The target was the Microcin J25-processing protein McjB C-terminal domain-containing protein from Streptomyces sp. MZ04.

Target sequence: MIRALAAAVRLRACTTEQLIAHTEHPLRRTNHRRPPITALRLAYRLASGYTPPFKENAAIVAALRAGGWPARLALGADPVPDHSGRRHLHAWIELDDQPIATSLPAHTYLADLTRFPPT

Starting minibinder sequence: MSKKEKIEDEDAKLMFKVIFTELAKKLGNPSFVRKVKKSDLSVDKYDKILDKYLEKGKGNPKYVFDEADLD

Backbone model:
């Protein structure tokens, strides 16, 4: 937890692309404890201020990985366009191939596009 | 457009560019990857390219990426 919290604060200065690059670093060791996603989200928001959803979730994935959780950042889109003809994009956090800490409906309705780290 | 809306719009554009960069990498074309990264299209234009990939390309990046779409 402490390592992940320190990373969330340190990562406040990173661009989204830098945050994604941080997800490609090897895990130091696997953490089997409950992932502290609410605490990390709050720590990152306090350290960085308002951050849009894609960037925030990238930062939390990078912080979780620094703490030893094998989290991935998943990107996807609505499977059909909305009434305005647009597909909303979504970024979410996965652990053990399961979406975590999300209020979104079941992800079975999203077109999966990519993940970081890949494979 | 408010400051929040502008920030969210840039976040969405970046998400499209990240997705398209990964799809372009699957094609093994470094100049195409660079063209995606240098692009600065509206959210609507990126959305049309994605729609083409999902509907017409059936998930095959070879059949949806037209470099002219990025101009």
């Amino acid at each position: 937890m402490i390592r992940a919290l320190a990373a969330a604060v340190r990562l406040r200065a990173c661009t989204t692309e830098q945050l994604i690059a941080h997800t490609e670093h090897p895990l130091r060791r696997t953490n089997h404890r409950r992932p502290p996603i609410t605490a990390l989200r709050l720590a990152y928001r306090l350290a960085s201020g308002y951050t849009p959803p894609f960037k925030e979730n990238a930062a939390i994935v990078a912080a979780l990985r620094a703490g030893g959780w094998p989290a991935r950042l998943a990107l996807g889109a609505d499977p059909v366009p909305d009434h305005s003809g647009r597909r909303h994009l979504h970024a979410w956090i996965e652990l053990d191939d399961q979406p975590i800490a999300t209020s979104l409906p079941a992800h079975t309705y999203l077109a999966d596009l990519t993940r970081f780290p890949p494979t | 457009m408010s400051k929040k809306e502008k920030i969210e719009d840039e976040d969405a554009k970046l998400m499209f560019k990240v997705i398209f960069t990964e799809l372009a990498k699957k094609l093994g074309n470094p100049s195409f990857v660079r063209k995606v990264k240098k692009s600065d299209l509206s959210v609507d234009k990126y959305d049309k390219i994605l729609d083409k990939y999902l509907e017409k390309g059936k998930g095959n990046p070879k059949y949806v990426f037209d470099e002219a779409d990025l101009d």

All structures were computed, and every statement about binding is a prediction from the modelled interface, not a measurement.

## Candidate 1

With p.Leu14Ser in the binder's first helix, the candidate scored about level with the starting design. Leucine had packed against target Thr16, Glu17 and Phe54, whereas the small, polar serine reached only Phe54. The contacts with Thr16 and Glu17 therefore appeared to contribute little. The substitution was not kept.

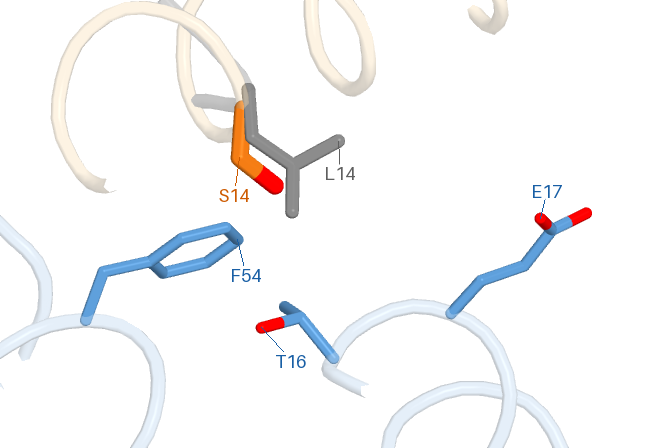
p.Leu14Ser with target Thr16, Glu17 and Phe54, showing the old side chain in gray, the new one in orange and target residues in blue. Only one of the repeated predictions is pictured each time, with dashes for its possible hydrogen bonds; only those that persist from model to model count as bonds in the text.

## Candidate 2

At the same position, p.Leu14Ala also scored on a par with the starting design. Like serine, alanine touched target Phe54 but fell short of Thr16 and Glu17. The agreement between a polar and a nonpolar replacement suggested that this site needed little bulk. Leu14 remained.

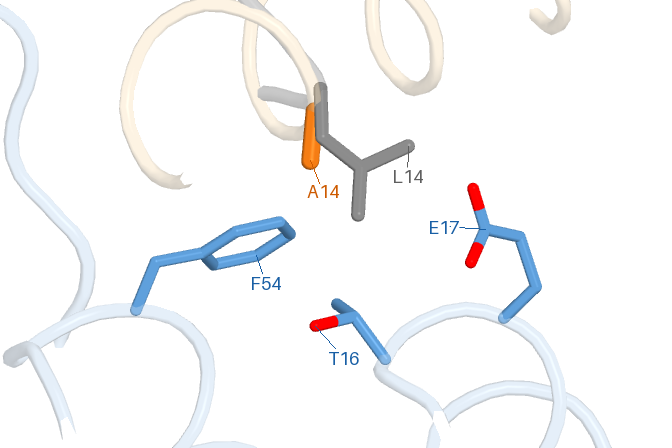
p.Leu14Ala beside target Thr16, Glu17 and Phe54.

## Candidate 3

The substitution p.Asp47Asn, in the binder's third helix, scored above the starting design and became the best design so far. Both aspartate and asparagine packed against target Arg86 and hydrogen-bonded to the backbone of Arg87, so the contacts did not explain the gain. A neutral amide may suit a backbone partner better than a carboxylate, which is costlier to shield from water.

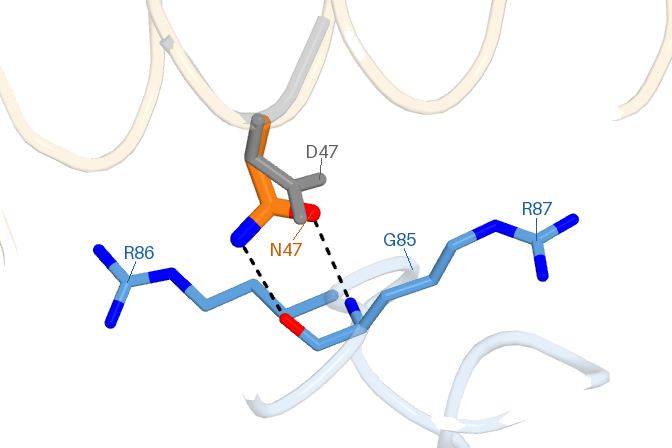
p.Asp47Asn with target Gly85, Arg86 and Arg87.

## Candidate 4

Adding p.Glu22Gln to the binder's first helix gave a score comparable to that of the best design so far. Glutamine lay against target Thr114 and Phe116, just as glutamate had. The two side chains are nearly alike in shape, and removing the charge made no evident difference in this background. Glu22 was retained.

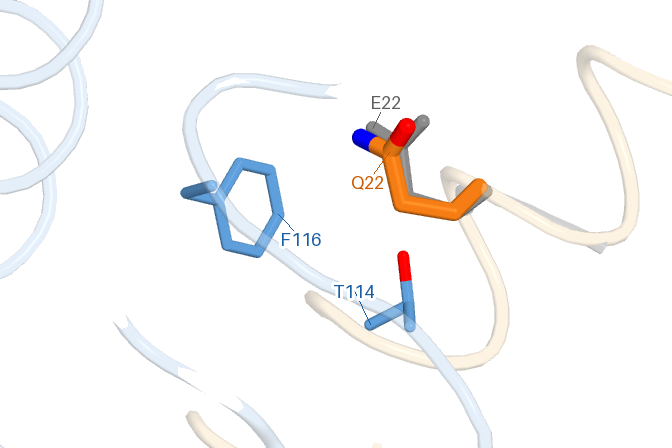
p.Glu22Gln next to target Thr114 and Phe116.

## Candidate 5

When p.Leu14Ala was tested on the binder carrying Asn47, it scored neither clearly above nor clearly below the best design so far. Shortening the side chain again gave up target Thr16 and Glu17 while preserving contact with Phe54. This reinforced the inference that leucine's extra reach was dispensable, but offered no reason to replace it.

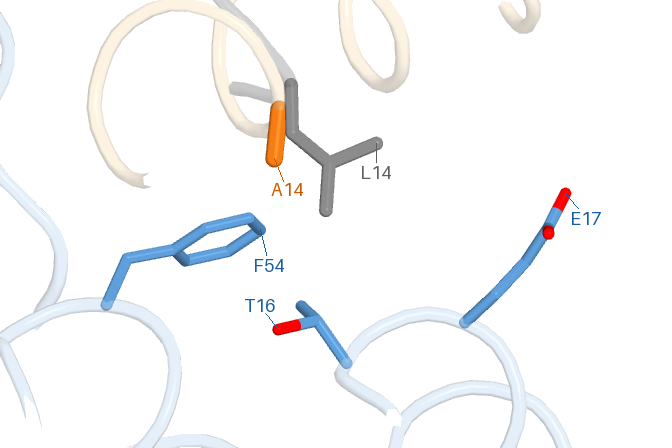
p.Leu14Ala with target Thr16, Glu17 and Phe54.

## Candidate 6

Two substitutions in the first helix, p.Lys4Leu and p.Val18Thr, together scored above the best design so far, and both were carried forward. Binder Leu4 packed on target Tyr50 as lysine had, presenting an uncharged, hydrophobic surface to the aromatic ring. Threonine, which resembles valine in shape but bears a hydroxyl, kept target Phe54 and Phe116 as neighbours and exchanged Ile20 for Leu75. Either change might have improved the fit; neither was tested alone.

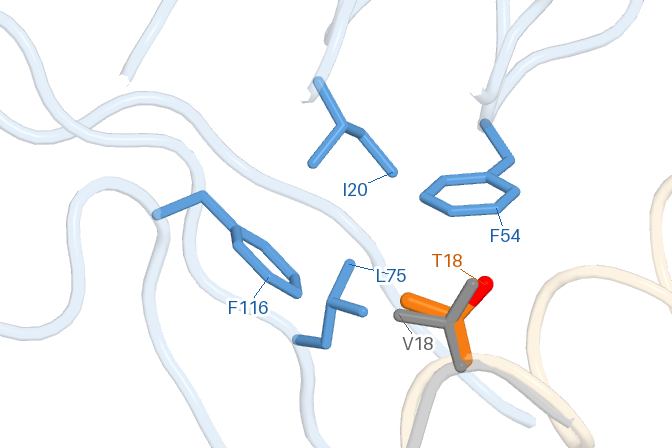
p.Val18Thr among target Ile20, Phe54, Leu75 and Phe116.

## Candidate 7

The candidate bearing p.Lys26Arg in the first helix scored below the best design so far. Lysine had made no consistent contact with the target, while arginine donated a hydrogen bond to the backbone of target Leu113. That bond did not account for the decline, although the cost of restraining and desolvating a long, charged side chain may have outweighed it. Lys26 stayed.

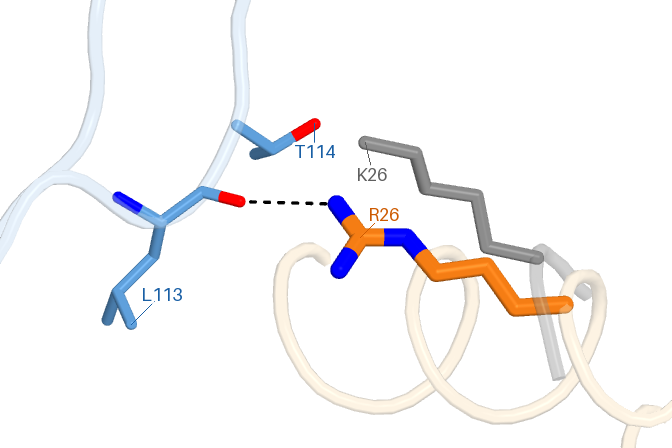
p.Lys26Arg near target Leu113 and Thr114.

## Candidate 8

Retested on the binder that now included Leu4 and Thr18, p.Glu22Gln scored below the best design so far and was dropped. Packing against target Thr114 and Phe116 persisted, leaving no visible cause. Because the same substitution had been neutral in candidate 4, its effect may have depended on the surrounding sequence, or may partly have reflected variation between predictions.

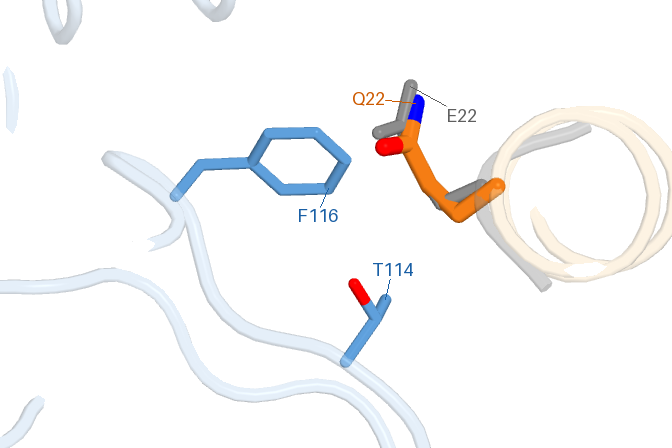
p.Glu22Gln alongside target Thr114 and Phe116.

## Candidate 9

With p.Leu23Val in the first helix, the score fell below that of the best design so far. Leucine had only grazed target Leu113, and the shorter valine had no regular contact with the target. Even that marginal touch may have mattered, or the β-branched valine may have sat less comfortably in the helix. Leu23 was kept.

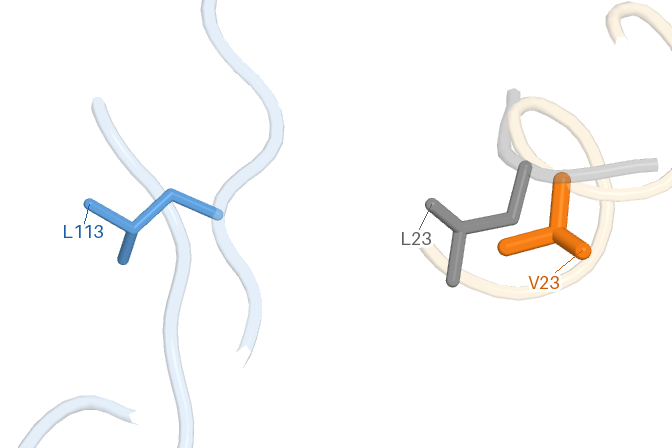
p.Leu23Val and target Leu113.

## Candidate 10

The first-helix substitution p.Met15Ala scored roughly even with the best design so far. Methionine had extended across target Phe54, Leu75, Leu89 and His90, of which alanine retained only Phe54. The contacts did not explain why so much packing could be lost without a penalty; neighbouring binder residues may have covered this largely hydrophobic patch well enough. Met15 remained in place.

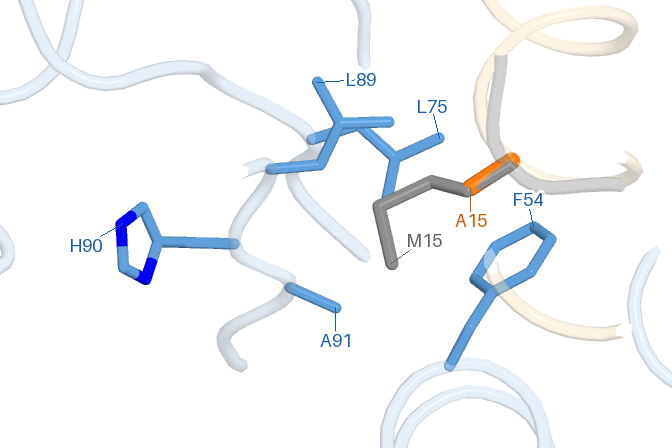
p.Met15Ala with target Phe54, Leu75, Leu89, His90 and Ala91.

## Candidate 11

In the third helix, p.Glu55Asp left the score essentially unchanged from the best design so far. Aspartate, though shorter by a methylene group, formed a salt bridge with target Arg87 as glutamate had. The flexible arginine could presumably accommodate either length of acid. The substitution was not adopted.

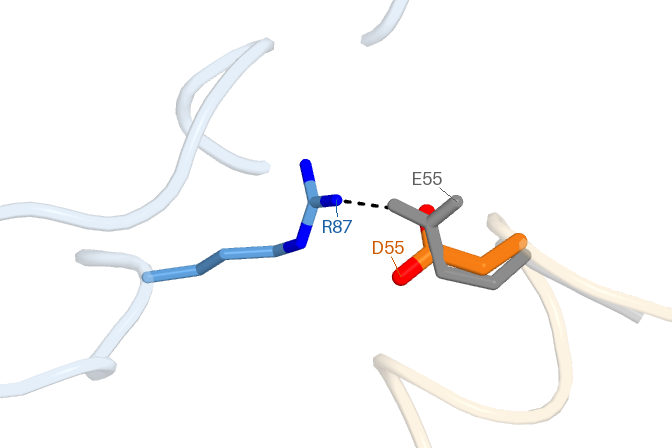
p.Glu55Asp with target Arg87.

## Candidate 12

Combining p.Asp11Glu in the first helix with p.Asp44Glu in the third produced a candidate that scored below the best design so far. Binder Glu11 still packed on target Pro52 and Phe54 and bonded to the Phe54 backbone, but lost aspartate's hydrogen bond to the backbone of target Lys55. At binder position 44, a salt bridge with target Arg86 dwindled to a faint contact.

Binder Glu8 also stopped packing on target Tyr50, and binder Met15 on target Leu75. The longer acids probably placed their carboxylates less well, though their separate effects could not be resolved. Both aspartates were retained.

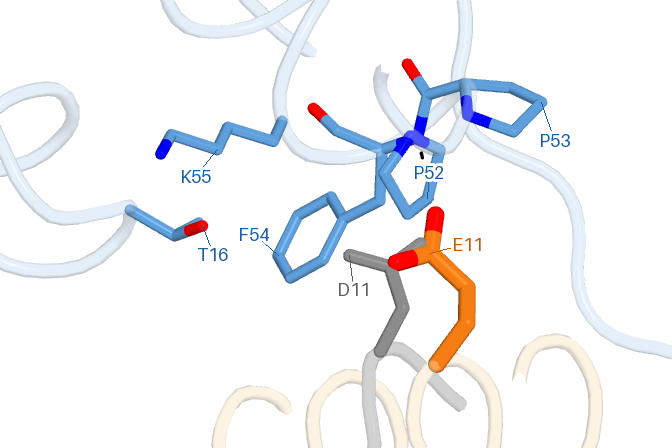
p.Asp11Glu with target Thr16, Pro52, Pro53, Phe54 and Lys55.

## Candidate 13

The pair p.Leu4Phe and p.Asp51Glu, in the first and third helices respectively, scored below the best design so far. Phenylalanine preserved the packing on target Tyr50, and glutamate preserved the salt bridge with target Arg87. With the partners unchanged, the contacts offered no explanation. Either larger side chain might have fitted less well, and neither was carried forward.

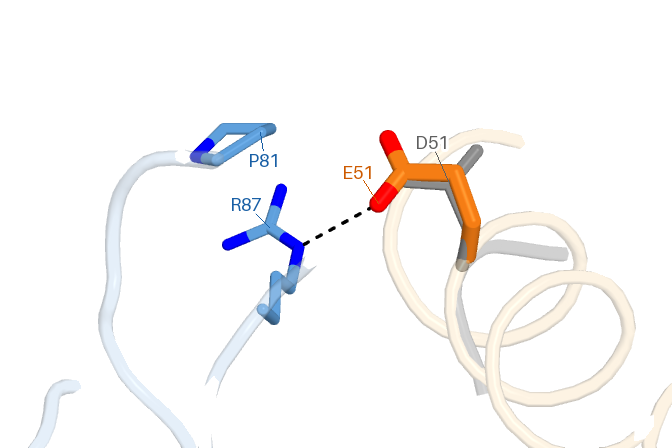
p.Asp51Glu near target Pro81 and Arg87.

## Candidate 14

A score below the best design so far followed p.Leu50Met in the third helix. Leucine had rested against target Arg87, whereas methionine packed on target Leu113, and binder Asn47 gained packing against Arg87. The compact, branched leucine may have supported the arginine better than the more flexible methionine did. The binder kept Leu50.

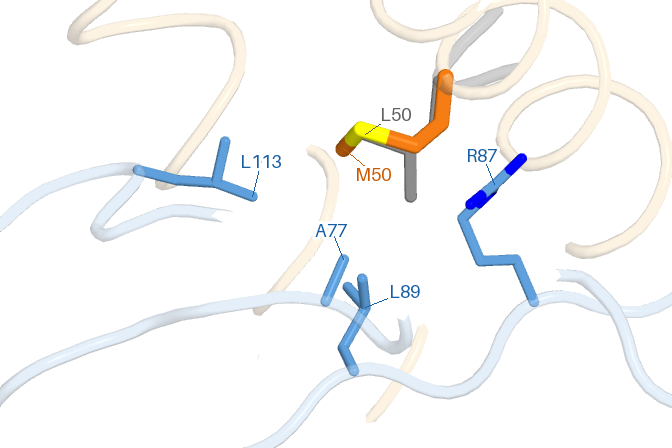
p.Leu50Met among target Ala77, Arg87, Leu89 and Leu113.

## Candidate 15

Introducing p.Glu8Asp into the first helix gave a candidate that scored far below the best design so far. Glutamate had both hydrogen-bonded to target Tyr50 and packed against it, while aspartate made no lasting contact with the target. Binder Leu4 also lost Tyr50, and binder Asp11 lost its bond to the backbone of target Lys55. New packing between binder Met15 and target Ala91 did not compensate.

Since the charge was unchanged, reach was the likely issue: glutamate appeared to anchor this end of the helix. Glu8 was retained.

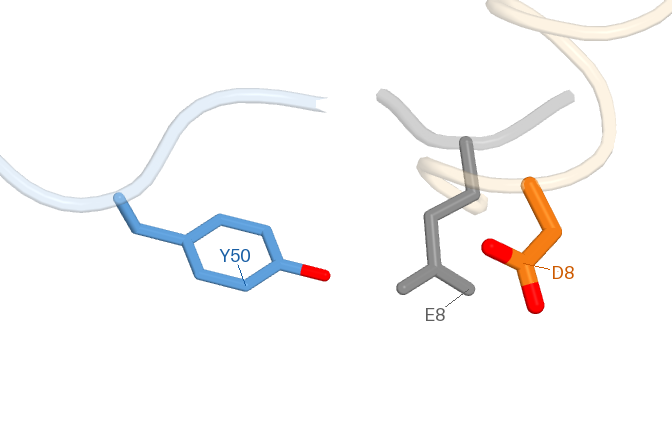
p.Glu8Asp and target Tyr50.

## Candidate 16

The charge reversal p.Asp11Arg scored below the best design so far and was discarded. Aspartate had accepted hydrogen bonds from the backbone of target Phe54 and Lys55, a role that arginine's side chain cannot fill. Arginine kept target Pro52 but left Phe54, instead packing on and hydrogen-bonding to target Tyr50.

Binder Leu4 lost its packing on that tyrosine, Glu8 lost its hydrogen bond to it, and Ile7 separated from target Pro52. Binder Val43 and Leu50 gained contact with target Arg86 and Leu113, respectively. Together with candidate 12, this suggested that position 11 suited a short hydrogen-bond acceptor.

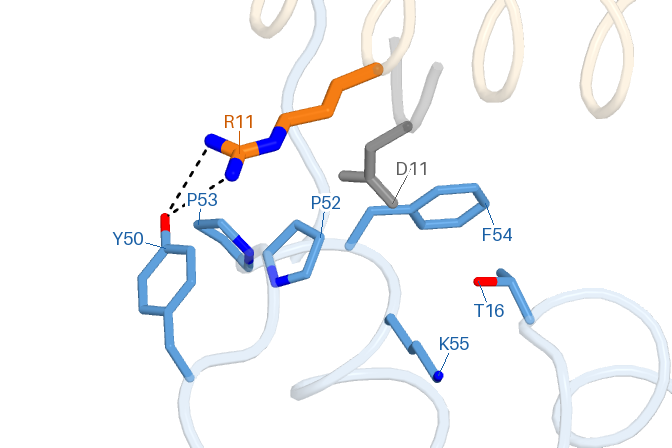
p.Asp11Arg with target Thr16, Tyr50, Pro52, Pro53, Phe54 and Lys55.

## Candidate 17

Another charge reversal, p.Glu55Lys in the third helix, scored above the best design so far and was carried forward. Glutamate's salt bridge with target Arg87 gave way to only a glancing contact, while binder Lys58, in a loop, gained a hydrogen bond to the backbone of target Asp112. Binder Asp51 still paired with Arg87, so a further acid may have been redundant. Releasing it perhaps allowed the loop to settle against the target.

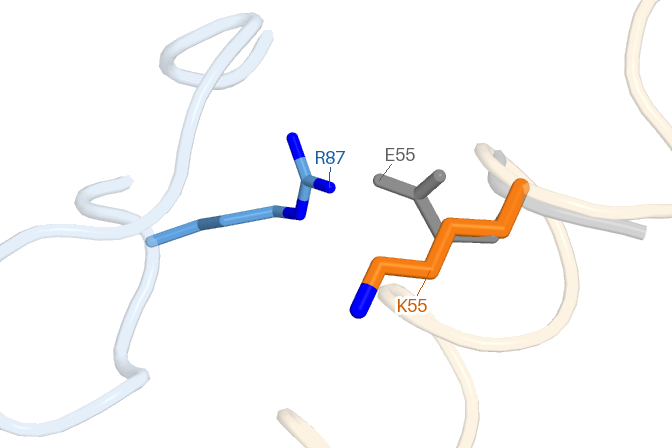
p.Glu55Lys beside target Arg87.

## Candidate 18

Together, p.Thr21Ile in the first helix and p.Asn47Gln in the third scored below the best design so far. Neither threonine nor isoleucine at position 21 engaged the target consistently. Glutamine packed on target Arg86 and Arg87 but lacked asparagine's hydrogen bond to the Arg87 backbone, and binder Lys58 lost its bond to target Asp112. The longer amide was a plausible cause, although an effect of Ile21 could not be excluded. Neither substitution was kept.

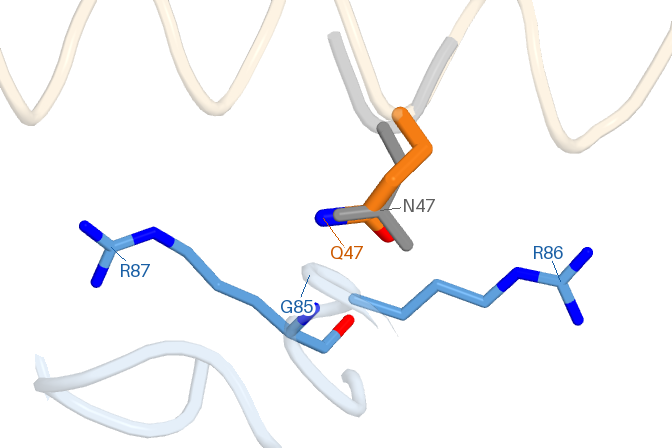
p.Asn47Gln with target Gly85, Arg86 and Arg87.

## Final design

Candidate 17 was the best design overall, combining p.Lys4Leu, p.Val18Thr, p.Asp47Asn and p.Glu55Lys. It scored far above the starting design, and its interface was predicted with confidence.

Final sequence: MSKLEKIEDEDAKLMFKTIFTELAKKLGNPSFVRKVKKSDLSVDKYNKILDKYLKKGKGNPKYVFDEADLD

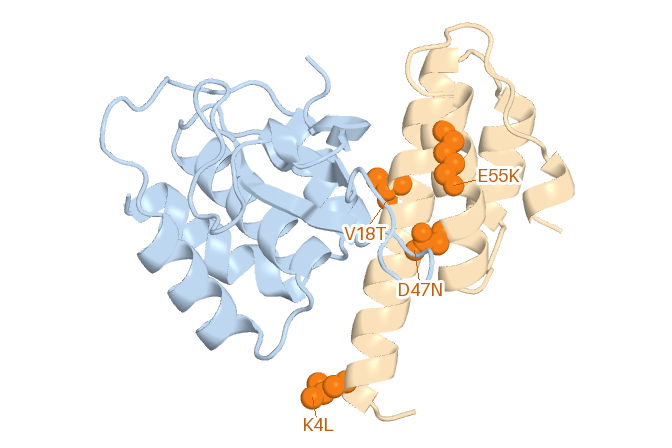
The final complex, with the target in pale blue, the binder in pale orange and side chains that differ from the start as orange spheres.

## What the predictions favored

In the first helix, the predictions favored polar side chains of the proper length: Glu8 to reach target Tyr50, and Asp11 to accept hydrogen bonds from the backbone of target Phe54 and Lys55. Binder Leu4 on target Tyr50 and Thr18 against target Phe54 and Phe116 were favored as a pair. Binder Met15, Phe16 and Ile19 covered the hydrophobic surface around target Leu75, Leu89 and Leu113, although the latter two binder positions were never varied. Positions 14 and 15 tolerated small residues, while Glu22 and Leu23 were better left alone.

The third helix engaged target Arg86 and Arg87 through short acids at binder positions 44 and 51, a short neutral amide at 47, and leucines at 50 and 54. Lysine was preferred to glutamate at binder position 55, where it was accompanied by a hydrogen bond from binder Lys58 to the backbone of target Asp112.

The predictions argued against shortening Glu8 above all, and also against arginine at 11 or 26 and methionine at 50. Lengthening the side chain at 11, 44, 47 or 51 without changing its chemistry was also disfavored, though tested only in paired substitutions. Overall, they favored well-placed hydrogen bonds to target Tyr50 and the target backbone over added bulk or another salt bridge to Arg87.